# Refining a minibinder against a Flavobacterium BACON domain-containing protein

Target sequence: MSKIRVYFTFLLIGFSIISCDRNEDGKADDDIKLSKKDIIMESSQSSYTVETRSTDYWLNEIFLDGKATDLSTINNLGKNWIVVHPEYQVERKEDGKKIVITMNKNNSNADRILMITLQHGNYFDGIRVTQKK

Starting binder sequence: GKEEVLELLEKVFEMVQDIDIPSSLTDELKELAEKFYFSEDKEEKLSLSKEMKDVLRQMLDYLIDAEEAFRFTIYTVTQIKQYEAMLRAQ

Predicted starting complex, target first:
């Protein structure tokens, strides 16, 4: 039996060891504690509030249908900020305890997906907002 | 560096291999990663890095329930941004 089988065996063992070493898989150090991560909103303009039990996180990115919004105009490390975009608004308020998401009316013929990613150290999480067509 | 980005992309491919992601996204990421592997040009590497981030962000739509892959993919985007900053500082 050839070196190829030994190579695949080492890859599987290495992958398993790497997976076991990931103490940061989220269950041990959920430093964000989002109340909800997957939100469905209607086509019309509306708002939704996500609460966090922790406030020791910061904003990583906001992207709509995969296109990231420039965050250079705010202090994304802060606990109170607002991002205003032609199609949406995202506000972090109450000293970091709430994230308020407003989607403007969806005038397209497709569902739109807004993703808000958050970070604390090497821990990442995110909120997916699916806005119906 | 470049080698670190490639290792992260390889890990993303391994973590998502059994997840139902549109082949157009995973195929595009593979093509971009290959071009990135062979590239020696700063501006080309920056352009490819931007394109890879855009594909990774679209893949996140399909990963929300695969928590480890979801978080690692966000981490990978973040590391590519750090690589871009390093390239621009050279």
């Amino acid at each position: 039996m050839s070196k190829i089988r030994v190579y695949f065996t080492f890859l599987l063992i290495g992958f398993s060891i790497i997976s076991c070493d990931r103490n940061e898989d989220g269950k041990a150090d959920d430093d964000i504690k989002l109340s909800k991560k997957d939100i469905i909103m209607e086509s019309s303009q509306s708002s939704y509030t996500v609460e966090t039990r922790s406030t020791d996180y910061w904003l990583n990115e906001i992207f709509l249908d995969g296109k990231a919004t420039d965050l250079s105009t705010i202090n994304n490390l802060g606990k109170n900020w607002i991002v205003v975009h032609p199609e949406y608004q995202v506000e972090r308020k109450e000293d970091g305890k709430k994230i308020v998401i407003t989607m403007n009316k969806n005038n397209s013929n497709a569902d739109r997906i807004l993703m808000i990613t958050l970070q604390h150290g090497n821990y990442f999480d995110g909120i997916r907002v699916t806005q119906k067509k | 560096g470049k080698e670190e980005v490639l290792e992260l992309l390889e890990k993303v491919f391994e973590m998502v291999q059994d997840i139902d992601i549109p082949s157009s996204l995973t195929d595009e990421l593979k093509e971009l990663a290959e071009k990135f592997y062979f590239s020696e040009d700063k501006e080309e590497k920056l352009s490819l890095s931007k394109e890879m981030k855009d594909v990774l962000r679209q893949m996140l739509d399909y990963l929300i329930d695969a928590e480890e892959a979801f978080r690692f993919t966000i981490y990978t985007v973040t590391q590519i941004k750090q690589y871009e900053a390093m390239l621009r500082a050279q």

However plausible they appear, all structures and binding effects here are computed rather than measured.

## Candidate 1: I64→E

For I64→E, the prediction is a large loss of binding. In the starting design, our first incumbent, I64 of helix 3 rests against target R128. Glutamate might seem a natural partner for arginine, yet the variant finds no reliable binding position. The site probably needs nonpolar surface more than a complementary charge.

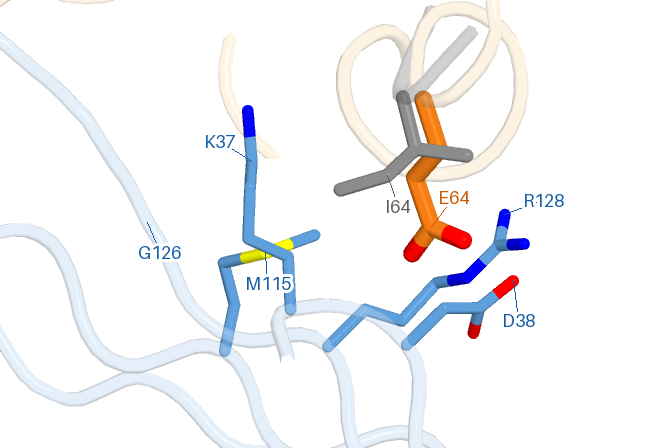
I64→E laid onto the earlier pose, with the old side chain gray, the new one orange and target K37, D38, M115, G126 and R128 blue. Only one of the repeated predictions is pictured each time, with dashes for its possible hydrogen bonds; a bond that most other predictions lack is treated as absent in the text.

## Candidate 2: I74→Q

With I74→Q, the incumbent is expected to remain the better binder. I74, in helix 4, lies against target T117 and F124. Glutamine keeps both neighbors and adds a hydrogen bond to target E61, but that bond apparently does not repay the cost of removing an amide from water.

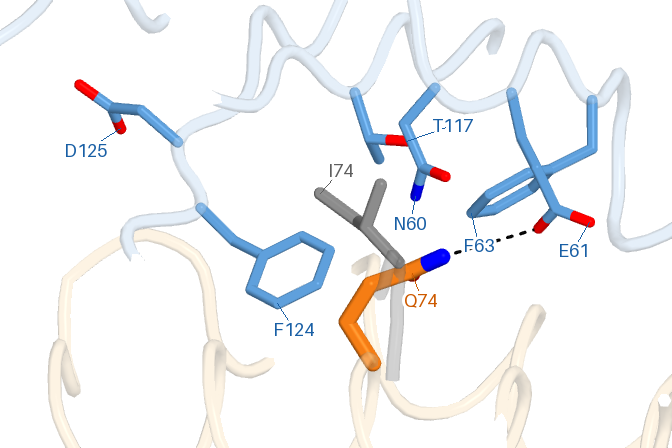
I74→Q beside target N60, E61, F63, T117 and F124.

## Candidate 3: K11→I + E14→Q + R57→Y

The K11→I + E14→Q + R57→Y variant shows greatly reduced predicted binding, and its placement is uncertain. In helix 1, K11 sits near the similarly charged target R22, while E14 has no lasting partner. R57, in helix 3, forms a salt bridge with target E61 and lies across target F63, G66 and A68. Tyrosine cannot supply that charge, making it the natural suspect, although the mutations are not tested separately.

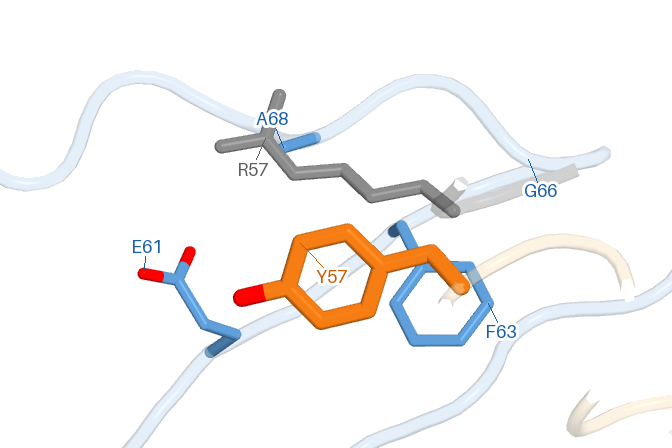
R57→Y with target E61, F63, G66 and A68.

## Candidate 4: R71→E + F72→Q + V77→R

The predicted effect of R71→E + F72→Q + V77→R is a severe loss of binding. Of these helix 4 residues, R71 leans on target Y123 and F124, F72 makes no consistent contact, and V77 grazes target E61. Both new charges look sensible, since R71 is near target K37 and arginine could pair with target E61, yet no dependable complex emerges. Losing the long side chain of R71 from the aromatic rings may contribute.

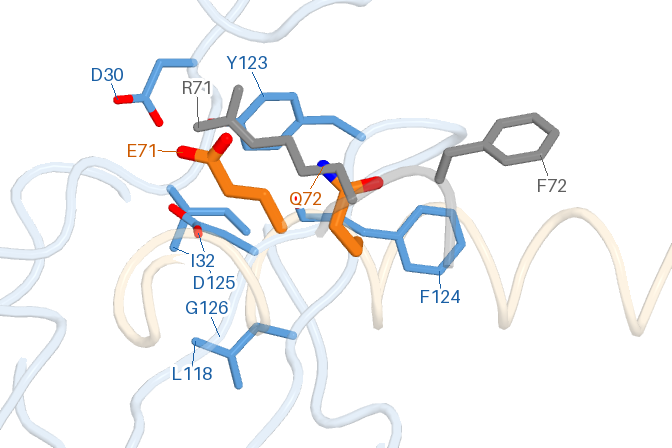
R71→E + F72→Q laid onto the earlier pose, near target Y123, F124, D125 and G126.

## Candidate 5: D61→I

Once D61→I is made, the incumbent is predicted to be outperformed. Both side chains at this helix 3 position touch target I113, and the backbone hydrogen bond with target R128 persists. The contacts alone do not explain the gain, but a hydrocarbon is plausibly a better neighbor for isoleucine than a carboxylate is. This candidate becomes the incumbent.

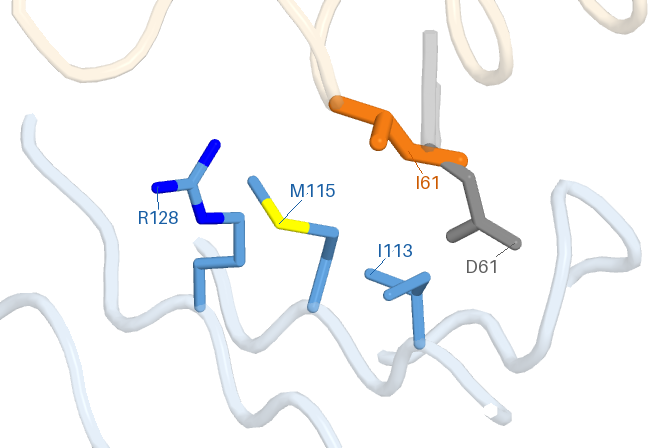
D61→I beside target I113, M115 and R128.

## Candidate 6: K11→Q

The K11→Q variant shows essentially unchanged predicted binding. K11 has no persistent partner in the current incumbent, and glutamine only brushes target N23 as the binder shifts. So marginal a contact seems to matter little, and K11 stays.

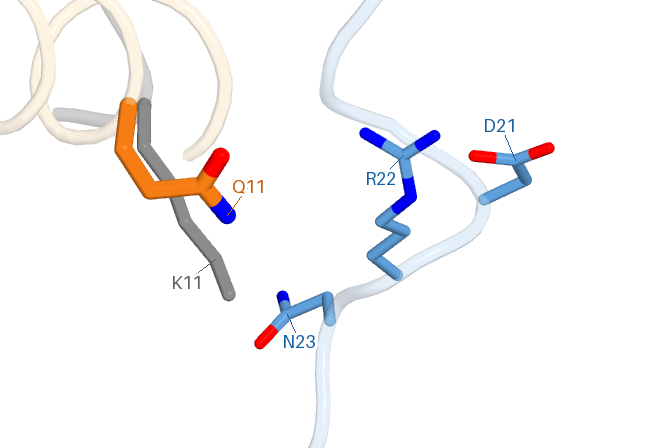
K11→Q near target D21, R22 and N23.

## Candidate 7: K81→R

For K81→R, the model predicts enhanced binding. K81, in helix 4, forms a salt bridge with target E61. In a shifted pose, arginine keeps the bridge, lies closely against that glutamate and adds a hydrogen bond to target N60. Its broad guanidinium group probably helps by serving both neighbors at once. The new incumbent carries D61→I + K81→R.

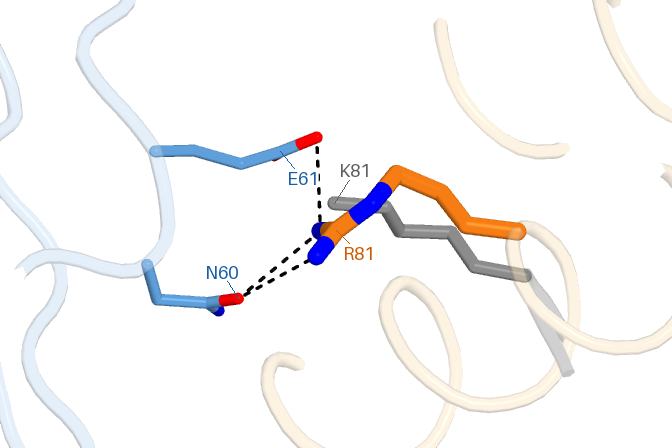
K81→R with target N60 and E61.

## Candidate 8: I74→K

With I74→K, the incumbent is expected to be by far the better binder. I74 now contacts target T117, F124 and D125. Lysine keeps the first two and gains a salt bridge with target E61 and a hydrogen bond to target N60. However, the binder moves, its T78 and R81 lose their hydrogen bonds to target N60, and T78 leaves target F124. The lysine appears to compete with existing interactions while placing charge where a nonpolar group fits better.

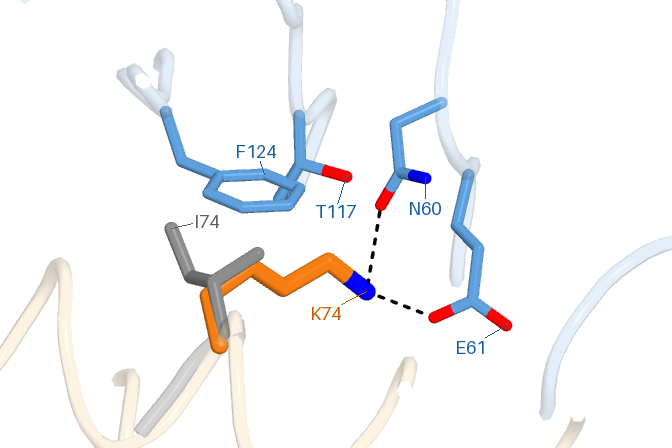
I74→K near target N60, E61, T117 and F124, with the old binder laid onto the new pose.

## Candidate 9: E10→Q + E40→D + V77→I

The E10→Q + E40→D + V77→I variant shows about the same predicted binding. The pose shifts, and position 10 in helix 1, previously unengaged, meets target L12. Loop position 40 stays free of the target, and I77 skims target E61 just as valine does. These conservative, peripheral mutations are not retained.

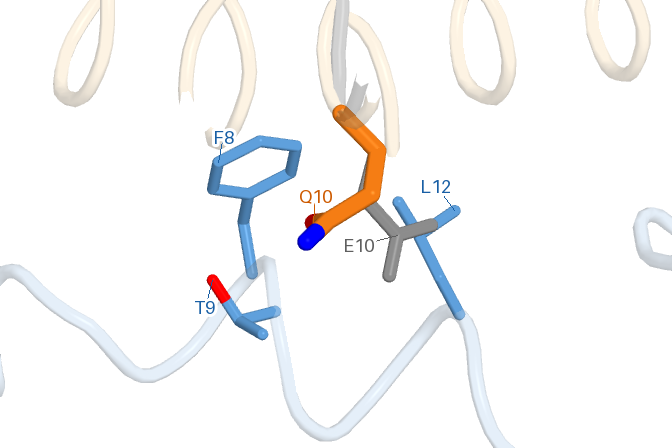
E10→Q near target F8, T9 and L12, with the old binder laid onto the new pose.

## Candidate 10: K30→A + L60→A + I64→F

The prediction for K30→A + L60→A + I64→F is stronger binding. Where I64 meets only target R128, phenylalanine spreads across target K37, D38, M115, G126, I127 and R128. In helix 3, A60 trades leucine's close contact with target F63 for light contact with it and target M115. In helix 2, the formerly unengaged position 30 just reaches target F8.

As the pose adjusts, binder D65 forms a salt bridge with target R128, I61 meets target D65, and I74 exchanges target D125 for F63. The ring's broad footprint is a likely contributor, but the gain belongs to the combination, and all three mutations enter the incumbent.

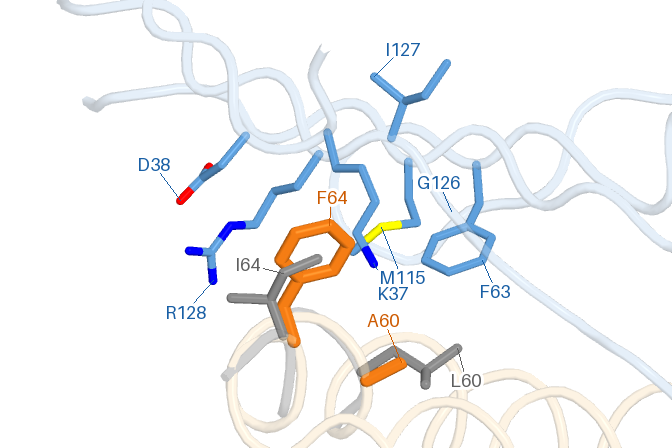
I64→F + L60→A among target K37, D38, F63, M115 and R128, with the old binder laid onto the new pose.

## Candidate 11: D65→S + I74→A + R81→E

If D65→S + I74→A + R81→E is applied, the incumbent is predicted to bind much more strongly than the variant. Serine at loop position 65 removes a like charge near target D38 but gives up the salt bridge with target R128. A74 still reaches target F124 but not F63 or T117. E81 loses the hydrogen bond to target N60 and faces target E61 with a repelling charge. Each mutation could contribute to the decline.

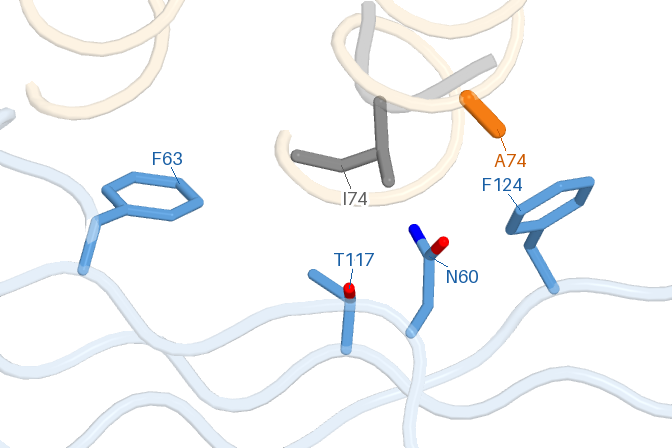
I74→A with target N60, F63, T117 and F124.

## Candidate 12: I74→E

The I74→E variant shows reduced predicted binding. Glutamate keeps contact with target T117 and F124 and forms hydrogen bonds to target N60 and T117. It also loses target F63 and brings negative charge near target E61, while binder F64 slips off target D38. Since neutral, positive and negative polar replacements all fare worse, the common cause is probably the loss of isoleucine's hydrophobic fit.

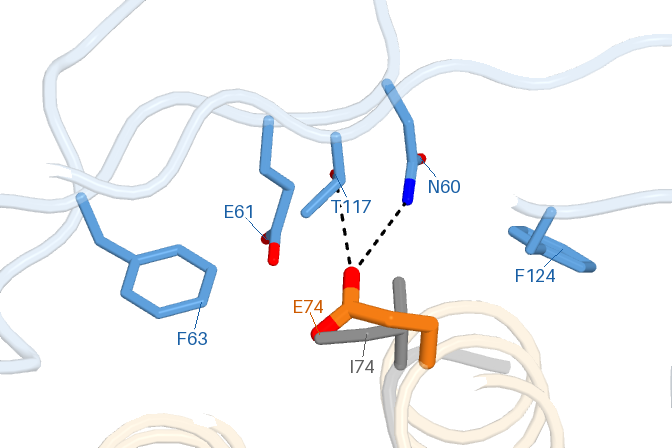
I74→E among target N60, E61, F63, T117 and F124.

## Candidate 13: F70→D

For F70→D, the computed result is sharply weaker binding. F70, in helix 4, covers target M115 and G126, whereas aspartate scarcely reaches the methionine. The binder shifts, E67 loses its salt bridge with target K37, and R71 loses hydrogen bonds to target Y123 and the F124 backbone. The ring seems both to bury nonpolar surface and to position its polar neighbors.

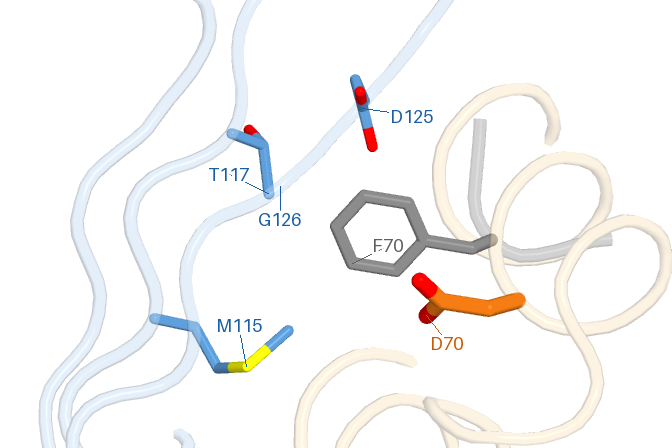
F70→D beside target M115, T117, D125 and G126.

## Candidate 14: K11→Q

When K11→Q is made on the present incumbent, the two are expected to bind about equally. Lysine grazes target N23, while glutamine rests on target R22 and forms a hydrogen bond to the N23 backbone. Elsewhere, binder Q17 gains a hydrogen bond to target R5, but R71 loses its bond to the target F124 backbone. The new contacts bring no evident net benefit, so K11 remains.

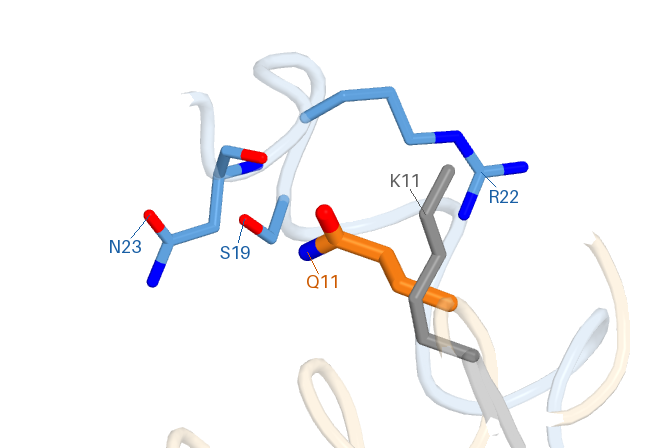
K11→Q near target S19, R22 and N23.

## Candidate 15: A30→V + A33→V + A60→G

The A30→V + A33→V + A60→G variant shows far weaker predicted binding, in a different pose. In helix 2, position 30 loses its slight contact with target F8, while V33 newly brushes target F10. G60 no longer reaches target F63 or M115. These contacts seem too light to explain the drop. Valine and glycine both favor helices less than alanine does, so the binder's own structure may suffer.

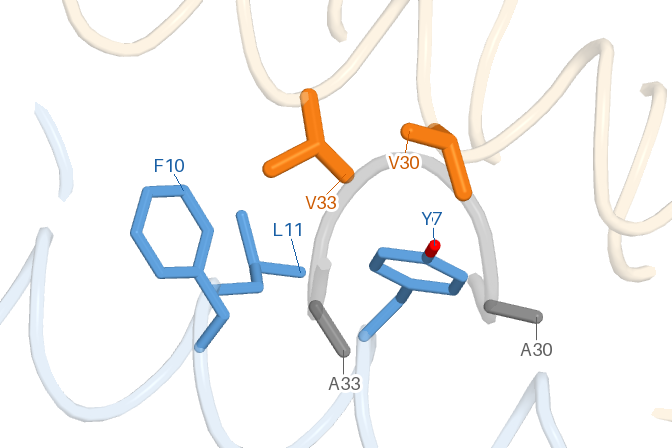
A33→V + A30→V near target Y7, F10 and L11, with the old binder laid onto the new pose.

## Candidate 16: F38→S + Q58→N + F72→M

The predicted effect of F38→S + Q58→N + F72→M is negligible. Positions 38, in helix 2, and 72, in helix 4, have no stable target contact before or after. In helix 3, N58 skims target D65 and G66 as glutamine does. A shift brings binder L6 and A33 against target F8, and E10 against target L12, without evident advantage. The incumbent stands.

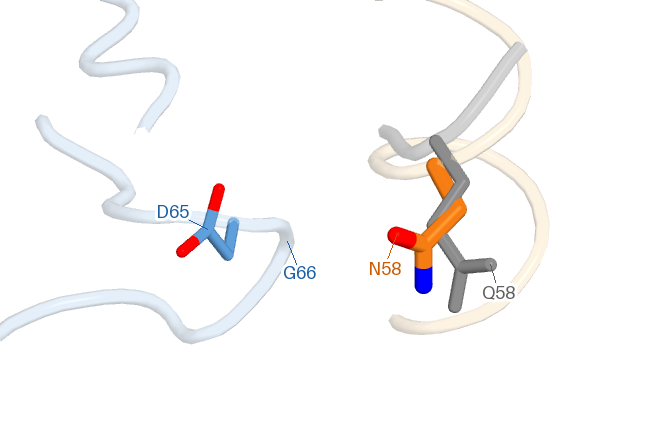
Q58→N beside target D65 and G66.

## Candidate 17: F64→V

With F64→V, the incumbent is predicted to remain the stronger binder. Valine retains target M115 and R128 but loses K37, D38, G126 and I127. Binder D65 also loses its salt bridge, and R71 its hydrogen bonds to target Y123 and F124. This single mutation suggests that hydrophobicity alone is insufficient here, and that the ring's size and shape matter too. F64 is kept.

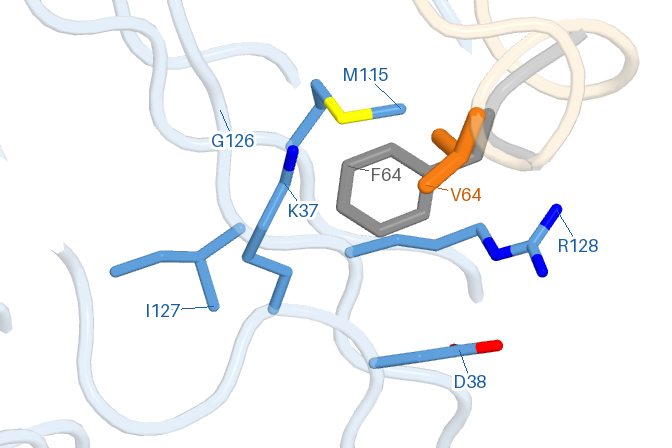
F64→V among target K37, D38, M115, G126, I127 and R128.

## The resulting design

The best design is candidate 10, which carries K30→A + L60→A + D61→I + I64→F + K81→R. It is predicted to bind far better than the start, with a confidently modelled interface.

Final binder sequence: GKEEVLELLEKVFEMVQDIDIPSSLTDELAELAEKFYFSEDKEEKLSLSKEMKDVLRQMAIYLFDAEEAFRFTIYTVTQIRQYEAMLRAQ

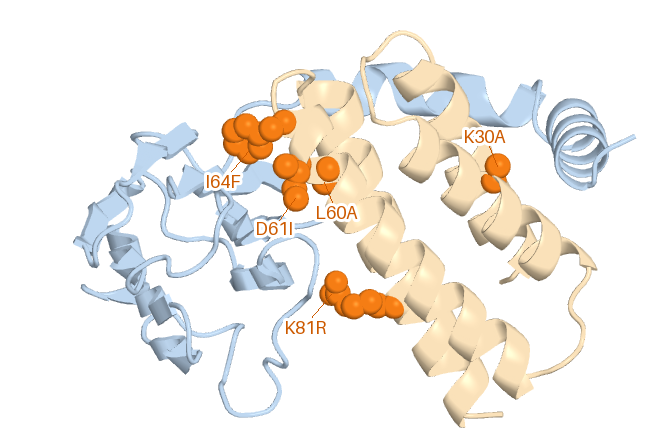
The final complex, with the target pale blue, the binder pale orange and side chains that differ from the start as orange spheres.

## What the target wants

The predictions favor a binder whose helices 3 and 4 lay hydrophobic side chains across the target's strands. Position 64 suits a large aromatic ring spanning target K37, M115 and R128. F70 covers target M115 and G126, I74 fits against target F63, T117 and F124, and isoleucine is preferred to aspartate at position 61, beside target I113.

Polar contacts surround this patch. Arginine is favored over lysine at position 81, where it engages target N60 and E61. Less directly tested are the pairings of binder R57 with target E61, D65 with target R128, E67 with target K37, R71 with target Y123 and F124, and T78 with target N60, though all appear worth preserving.

The predictions argue against acidic residues at 64 and 70, a small side chain at 64, and polar or charged residues at 74, even when they add hydrogen bonds or salt bridges. Combinations that remove the positive charge at 57, 71 or 81, or put valine and glycine in place of helical alanines, also fare poorly. Extra contacts from helix 1 to the target's N-terminal region offer little predicted gain.